# Mutations in a minibinder against a Halieaceae lytic transglycosylase

Target, a lytic transglycosylase from Halieaceae: MRWLGACLLSLATSAAQADRSHFDAVAAYVGVPPDILYAMALAESGRVDGGQFAPWPWTLNIAGEAHYYPDRASLFAALMAALQAQELRIDVGPLQLNWYWQFERIPSPWRLTDPVVNTKLGAVFLKEQFREGEDWWLAVGRYHRPRDATAQDRAIREAYRTRVQHLHDQYVAPAAKPSARAMPEVADAR

Starting binder: MSEMEEFLEEFEDRMDELYREFKKKFAEALESGDPEPPEEILKKFIEEMRKMAQEFEKIAKKEEV

This is the structural model for those sequences.
């Protein structure tokens, strides 16, 4: 019965106040863990708005500085301005996809600003980092830094993974929650 | 199909086409450096996308009312 109180409650995600419907649907379609994908969105584009911490779809990072826009059109105009200034360090949307590194796979800069399209591309990239038999948290680290040439690469991966896992445990799947899957008749017998 | 849905479909298709054309020209310029510098190809692409974004903004403001 010990696992009922601790382990199963870490998977409870339905209590989030933010609209998670597109994140969960995309995660199911692509085949990635929905709680991890949402925690990544919190790490990438999370902001407090109206007292709630949630991914902000109209987010642009320009050369390491985060900018939050009121709507998609404003986000797109800012993206075009940053490209005109020839800045290559541009991350877009809920999953903060880097325009330069994702150049070949994005359908267009406009579609990259669609939260569903952005989330799907991020989920696909996360799944590509997953290796059979490994912990999904290793894939999270690779999502941020796929290269593994130096100790610095590994440190950057670890810092990102740790941040996402912290947000996951704090905001997405906190401990000590009941779960429908934790029925007594399936408890571990010893 | 609503008038807004038709606008969005055409807008997205045109954006996709512009981006495909840009990617092709940009790759050619990086390989050969001819006929235009990559910087000019990017600048022209961004101007086209900016014009499209302004059209979208006008439609979005109209729908707010």
């Amino acid at each position: 019965m010990r696992w009922l109180g601790a382990c199963l409650l870490s998977l409870a995600t339905s209590a989030a106040q933010a609209d998670r419907s597109h994140f969960d649907a995309v995660a199911a379609y692509v085949g990635v863990p929905p709680d991890i994908l949402y925690a990544m969105a919190l790490a990438e584009s999370g902001r407090v708005d109206g007292g709630q911490f949630a991914p902000w779809p109209w987010t642009l990072n320009i050369a390491g500085e985060a900018h939050y826009y009121p709507d998609r059109a404003s986000l797109f105009a800012a993206l075009m301005a940053a490209l005109q200034a020839q800045e290559l360090r541009i991350d877009v949307g809920p999953l903060q996809l880097n325009w330069y590194w994702q150049f070949e796979r994005i359908p267009s800069p406009w579609r990259l600003t669609d939260p569903v399209v952005n989330t799907k591309l991020g989920a696909v990239f996360l799944k590509e980092q997953f290796r059979e038999g490994e912990d999904w948290w290793l894939a999270v680290g690779r999502y941020h830094r796929p290269r593994d040439a130096t100790a610095q690469d590994r440190a950057i991966r670890e810092a990102y993974r740790t941040r996402v896992q912290h947000l996951h445990d704090q905001y997405v799947a906190p401990a000590a929650k009941p779960s429908a899957r934790a029925m007594p008749e399936v408890a571990d017998a010893r | 199909m609503s008038e807004m849905e038709e606008f969005l479909e055409e807008f997205e298709d045109r954006m996709d086409e512009l981006y495909r054309e840009f990617k092709k020209k940009f790759a050619e310029a990086l390989e050969s450096g001819d006929p235009e510098p990559p910087e000019e190809i990017l600048k022209k692409f961004i101007e086209e996308m900016r014009k499209m974004a302004q059209e979208f903004e006008k439609i979005a403001k109209k729908e707010e009312v």

All structures and binding effects described here are predicted by computation, and none is measured in the laboratory.

## Alanine in place of Tyr19, tyrosine in place of Glu39, methionine in place of Ile46

In the starting binder, the first parent sequence, Tyr19 lies against target Phe103 and the Ile106 to Pro109 stretch, and hydrogen-bonds to the Phe103 backbone. Ile46 touches target Met80, Leu83 and Gln84, while Glu39 has no steady contact. Together the mutations are expected to hurt, and they are dropped. No reliable complex emerges, so the cause remains open.

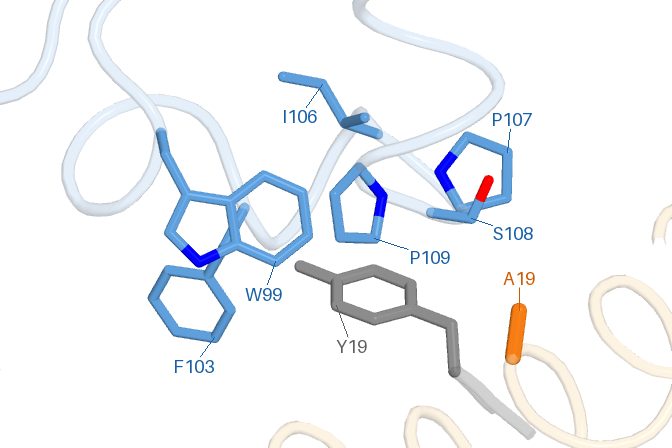
Alanine in place of Tyr19 near target Phe103 and Ile106 to Pro109, with the old side chain gray, the new one orange and target residues blue. In every panel, a dashed line is a polar contact in that particular model; only those that persist from model to model count as bonds in the text.

## Arginine in place of Phe11, isoleucine in place of Glu12

On the binder's first helix, Phe11 rests on target Trp110 and Glu12 forms a salt bridge with target Arg111. This pair is expected to hurt, leaving the parent sequence unchanged. The mutant's placement is uncertain, but trading an aromatic ring and an acid for a positive charge and a hydrocarbon plausibly suits the Arg111 region poorly.

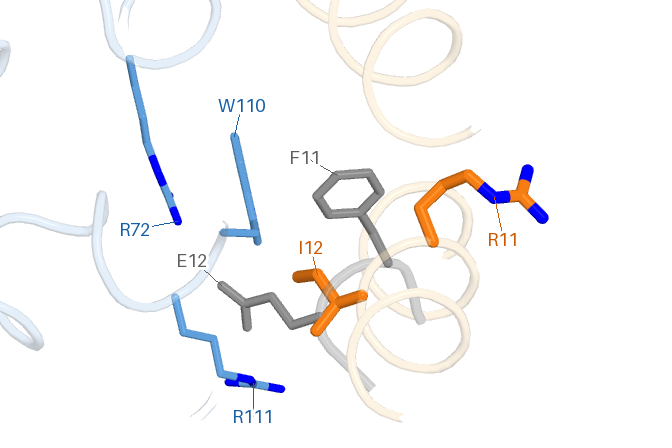
Arginine in place of Phe11 and isoleucine in place of Glu12, near target Trp110 and Arg111.

## Glutamine in place of Leu8, methionine in place of Leu42

Binder Leu8 has no steady contact, and Leu42, on the second helix, grazes target Leu83. The mutations are expected to help, and this mutant becomes the parent sequence. Gln8 brushes target Arg72, while Met42 finds no consistent partner. Elsewhere, binder Arg50 gains a hydrogen bond to target Gln84 and binder Phe56 leaves target Ala73. These small changes do not clearly explain the gain.

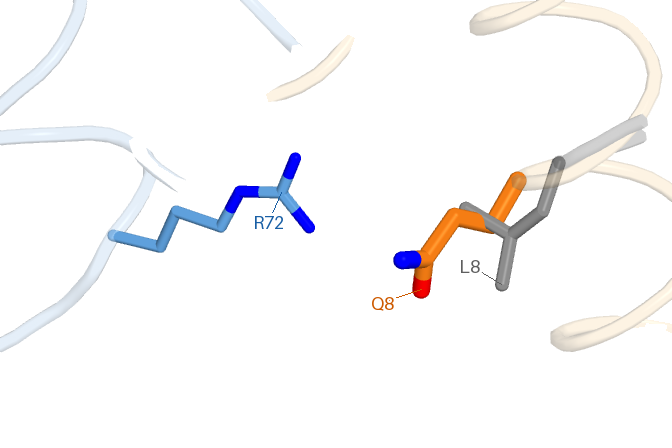
Glutamine in place of Leu8, near target Arg72.

## Leucine in place of Phe11, glycine in place of Asp16, methionine in place of Phe45

Binder Phe11 and Phe45 contact target Trp110 and Pro109, respectively. Asp16 touches target Pro107, hydrogen-bonds to Ser108 and pairs with Arg111. The combination is expected to hurt badly and is discarded. No dependable binding geometry results. Glycine removes the polar contacts and tends to weaken helices, though the loss of either ring may also matter.

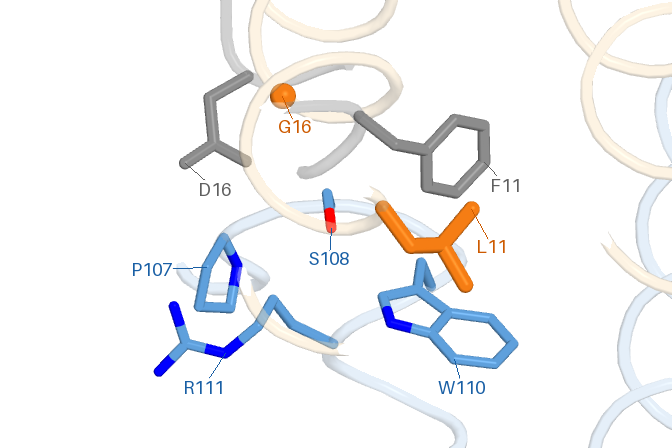
Leucine in place of Phe11 and glycine in place of Asp16, near target Ser108, Trp110 and Arg111.

## Serine in place of Tyr19, isoleucine in place of Ala60

Binder Tyr19 still spans target Phe103 and the neighboring loop, whereas Ala60 has no steady contact. These mutations are expected to help greatly, and both enter the parent sequence. Ser19 touches target Ser108, and Ile60 stays clear of the target. Binder Lys23 now bonds to the target's Phe103 backbone, and binder Phe11 and Phe22 reach target Phe76 and Trp99, although binder Asp13 loses a salt bridge to target Arg111.

A small hydroxyl side chain may let the helix settle against the loop. Neither mutation is tested alone, however, and the earlier mutant with alanine at 19 has other changes that cloud the comparison.

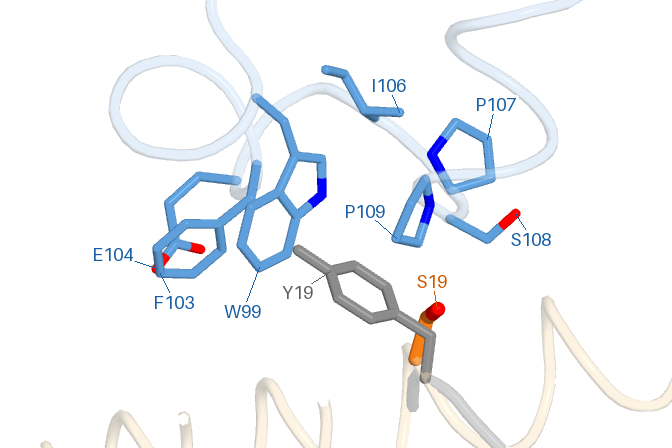
Serine in place of Tyr19, beside target Phe103 and Ile106 to Pro109.

## Glutamine in place of Met15, histidine in place of Phe26

Binder Met15 lies against target Phe76 and Trp110, and Phe26 against target Phe103. A large loss is predicted: the pair is expected to hurt and is not kept. The mutant cannot be placed reliably. Both mutations add polarity beside aromatic rings, but their effects cannot be separated here.

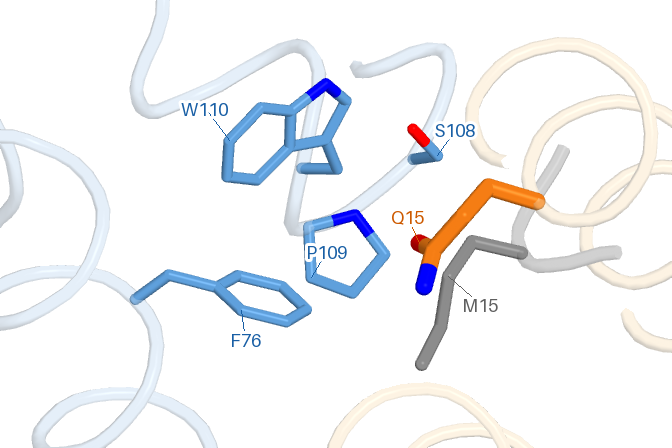
Glutamine in place of Met15, near target Phe76 and Trp110.

## Tyrosine in place of Phe7, serine in place of Met49

Binder Phe7 makes no steady contact, while Met49 touches target Met80 and Pro109. This mutant is expected to hurt binding severely, so the parent sequence stands. With no trustworthy complex, it is unclear whether the added hydroxyl at 7, the shorter side chain at 49 or their combination is responsible.

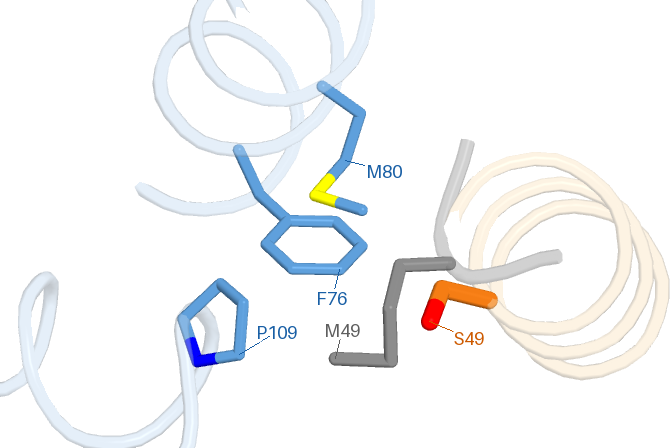
Serine in place of Met49, near target Met80 and Pro109.

## Histidine in place of Phe22, arginine in place of Met42

In the current parent sequence, Phe22 and Met42 both contact target Trp99 and Phe103, and Met42 also reaches Tyr100. The mutations are expected to hurt substantially and are set aside. The model settles on no convincing arrangement, possibly because this aromatic patch prefers nonpolar partners to polar or charged ones.

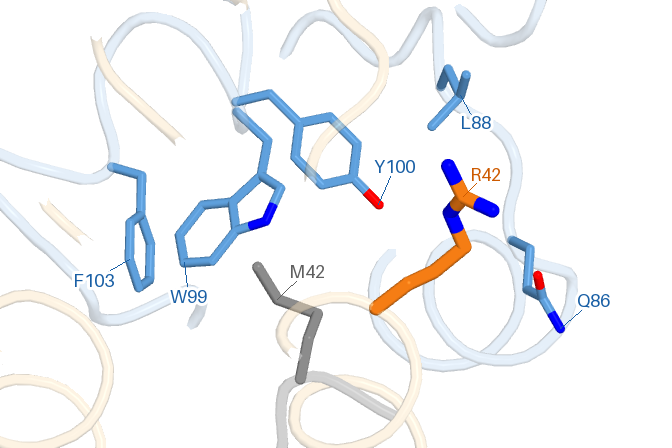
Arginine in place of Met42, near target Trp99, Tyr100 and Phe103.

## Serine in place of Met49, leucine in place of Arg50

Binder Met49 touches target Met80 and Pro109. Arg50 runs along target Met80, Ala81 and Gln84, hydrogen-bonding to the last. The pair is expected to hurt and is not retained. Ser49 only skims Met80, Leu50 touches Met80 and Gln84 without the hydrogen bond, and binder Ala53 loses target Ala77. Leucine's branched bulk may keep the helix from closing in on the shortened position 49.

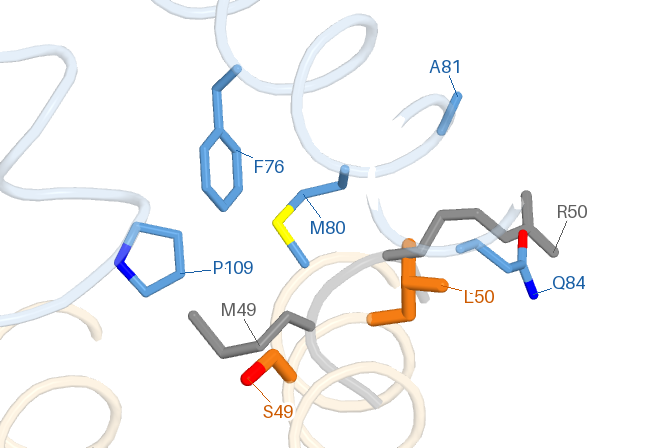
Serine in place of Met49 and leucine in place of Arg50, near target Met80, Gln84 and Pro109.

## Leucine in place of Phe11, alanine in place of Met15, glutamine in place of Met42

Binder Phe11 and Met15 share target Phe76 and Trp110, while Met42 meets target Trp99, Tyr100 and Phe103. Changing all three is expected to hurt greatly, and the parent sequence is kept. No credible complex forms in the prediction, perhaps because both aromatic patches lose nonpolar cover at once.

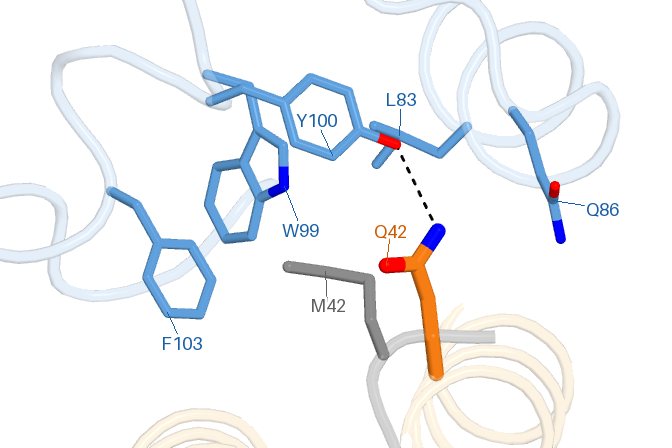
Glutamine in place of Met42, near target Trp99, Tyr100 and Phe103.

## Valine in place of Phe22, histidine in place of Phe56

Binder Phe22 contacts target Trp99 and Phe103, and Phe56 contacts target Ala73 and Trp110. These mutations are expected to hurt markedly and go no further. The binder adopts a different orientation, with Val22 on target Met80 and His56 lacking a steady partner. The two phenyl rings may help anchor opposite ends of the site.

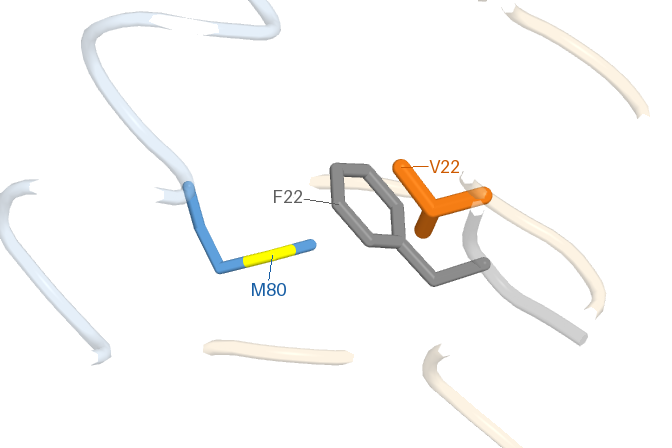
Valine in place of Phe22 near target Met80, with the old binder overlaid on the new pose.

## Glutamine in place of Glu47, valine in place of Ala53

Binder Glu47 is marginally in contact with target Gln84, and Ala53 sits against target Phe76 and Ala77. The mutant is expected to hurt binding considerably and is dropped. Its position on the target is unresolved, but valine may be too bulky where the helices approach closely.

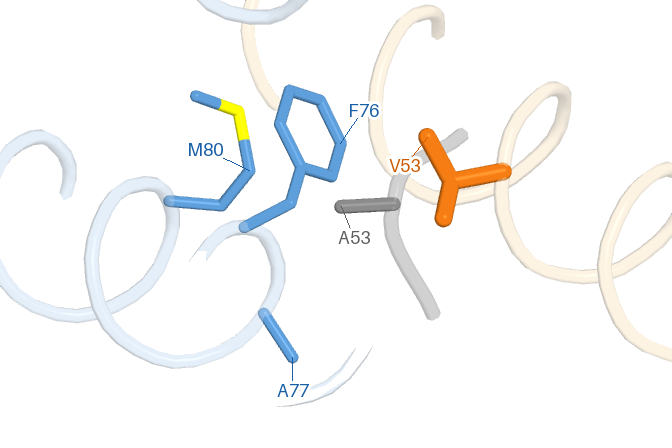
Valine in place of Ala53, near target Phe76, Ala77 and Met80.

## Isoleucine in place of Glu47, serine in place of Ala53

The same binder residues change: Glu47 near target Gln84, and Ala53 on target Phe76 and Ala77. This pair is also expected to hurt badly, and the parent sequence remains. The binder shifts, leaving Ile47 without a steady contact and Ser53 on Phe76 alone. Binder Phe11 loses target Phe76, and binder Phe22 and Met42 lose target Trp99. Position 53 may need to be both small and nonpolar, although both mutants also remove Glu47.

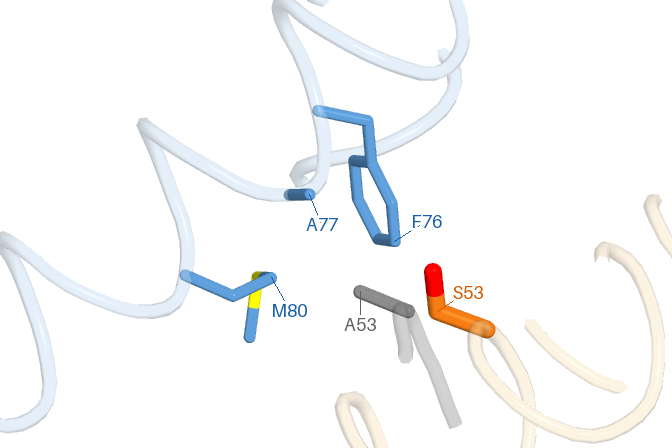
Serine in place of Ala53, near target Phe76, Ala77 and Met80.

## Isoleucine in place of Phe45, phenylalanine in place of Arg50

Binder Phe45 bridges target Trp99 and Pro109, while Arg50 contacts target Met80, Ala81 and Gln84. The mutations are expected to hurt sharply, and neither is kept. In a shifted complex, Ile45 has no steady partner and Phe50 rests on target Ala77. Binder Phe26 and Ile46 gain target Leu88 and Met80, but binder Phe11 loses target Phe76, and Met42 loses target Trp99 and Tyr100. Moving a ring from 45 to 50 seems to unseat the binder.

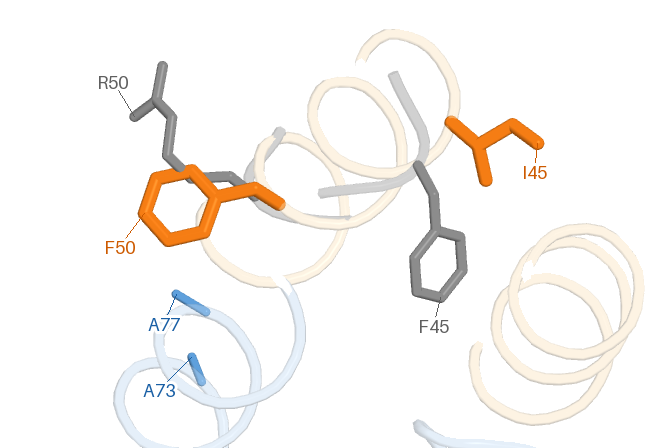
Isoleucine in place of Phe45 and phenylalanine in place of Arg50 near target Ala73 and Ala77, with the old binder overlaid on the new pose.

## Threonine in place of Ser19, leucine in place of Phe56

Binder Ser19 touches target Ser108, and Phe56 touches target Ala73 and Trp110. The pair is expected to make little difference, so the parent sequence stays. Thr19 adds target Pro107, and Leu56 keeps both partners. Binder Lys23 gains a bond to the target's Glu104 backbone, while binder Phe22 and Met42 lose target Trp99. Both mutations preserve the side chain's character, which probably explains the tolerance.

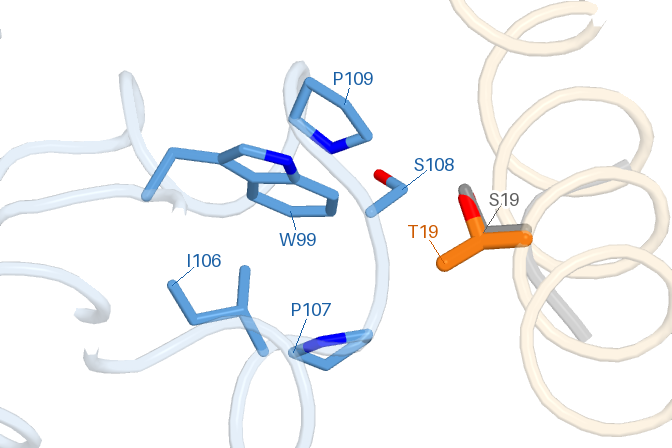
Threonine in place of Ser19, beside target Pro107 and Ser108.

## Glutamine in place of Met15, serine in place of Met49, alanine in place of Arg50

Binder Met15 contacts target Phe76 and Trp110, Met49 contacts target Met80 and Pro109, and Arg50 lies on target Met80 and Ala81 and bonds to Gln84. Together these mutations are expected to help, and all three join the parent sequence. Gln15 keeps both aromatic partners, while Ser49 and Ala50 rest on Met80. Two small neighbors may accommodate Met80 better than serine does beside arginine or leucine. Gln15 and Ser49 each appear in poorer mutants above, so their value seems to depend on context.

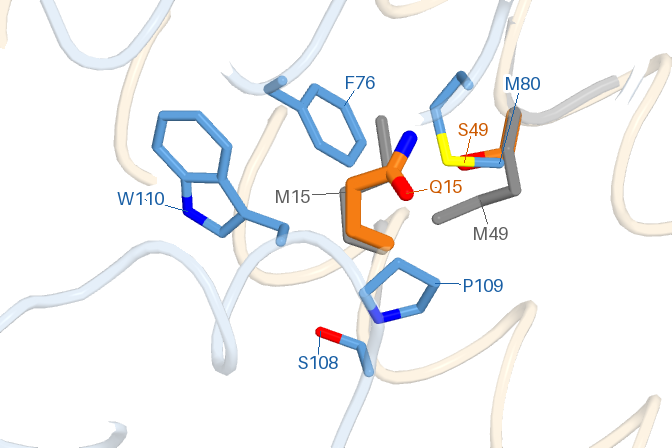
Glutamine in place of Met15 and serine in place of Met49, near target Phe76, Met80 and Trp110.

## Lysine in place of Pro37, leucine in place of Glu57

Pro37, in the binder's loop, has no steady contact, and Glu57 hydrogen-bonds to target Ser74. The mutations are expected to hurt and are not adopted. Lys37 remains unpartnered, and Leu57 trades the hydrogen bond for contact with target Ala73 and Ala77. The lost bond or a looser loop could be responsible.

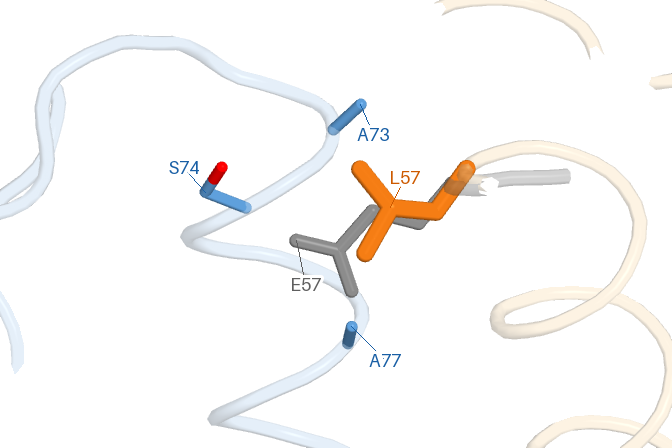
Leucine in place of Glu57, near target Ala73, Ser74 and Ala77.

## The final binder and what the target favors

The best design carries Gln8, Gln15, Ser19, Met42, Ser49, Ala50 and Ile60. Its interface is modelled with confidence, and it is predicted to bind far better than the starting binder.

Final binder: MSEMEEFQEEFEDRQDELSREFKKKFAEALESGDPEPPEEIMKKFIEESAKMAQEFEKIIKKEEV

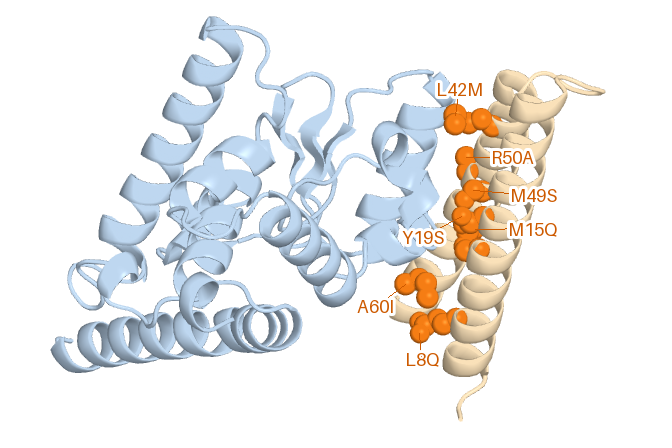
The final complex, with the target pale blue, the binder pale orange and side chains that differ from the start as orange spheres.

The predictions favor large nonpolar side chains over the target's aromatic patches. Binder Phe22, Phe26, Met42, Phe45 and Ile46 cover the region around target Trp99, Tyr100 and Phe103. Binder Phe11 and Gln15 meet target Phe76 and Trp110, and phenylalanine or leucine at 56 also reaches Trp110.

Small residues are favored where the binder comes close: serine or threonine at 19 beside target Pro107 and Ser108, and Ser49, Ala50 and Ala53 together over target Met80. Polar contacts complete the interface, with binder Glu12 and Asp16 pairing with target Arg111, binder Lys23 bonding to the target backbone at Phe103 and Ile106, and binder Glu57 and Lys61 bonding to target Ser74.

Because mutations are always combined, the warnings apply to single positions only by inference. The predictions disfavor removing the acids facing target Arg111, replacing the binder's rings at 11, 22, 26 or 45, putting polar side chains at 42 or 56, placing bulky hydrophobic ones at 50, and making Ala53 larger or more polar.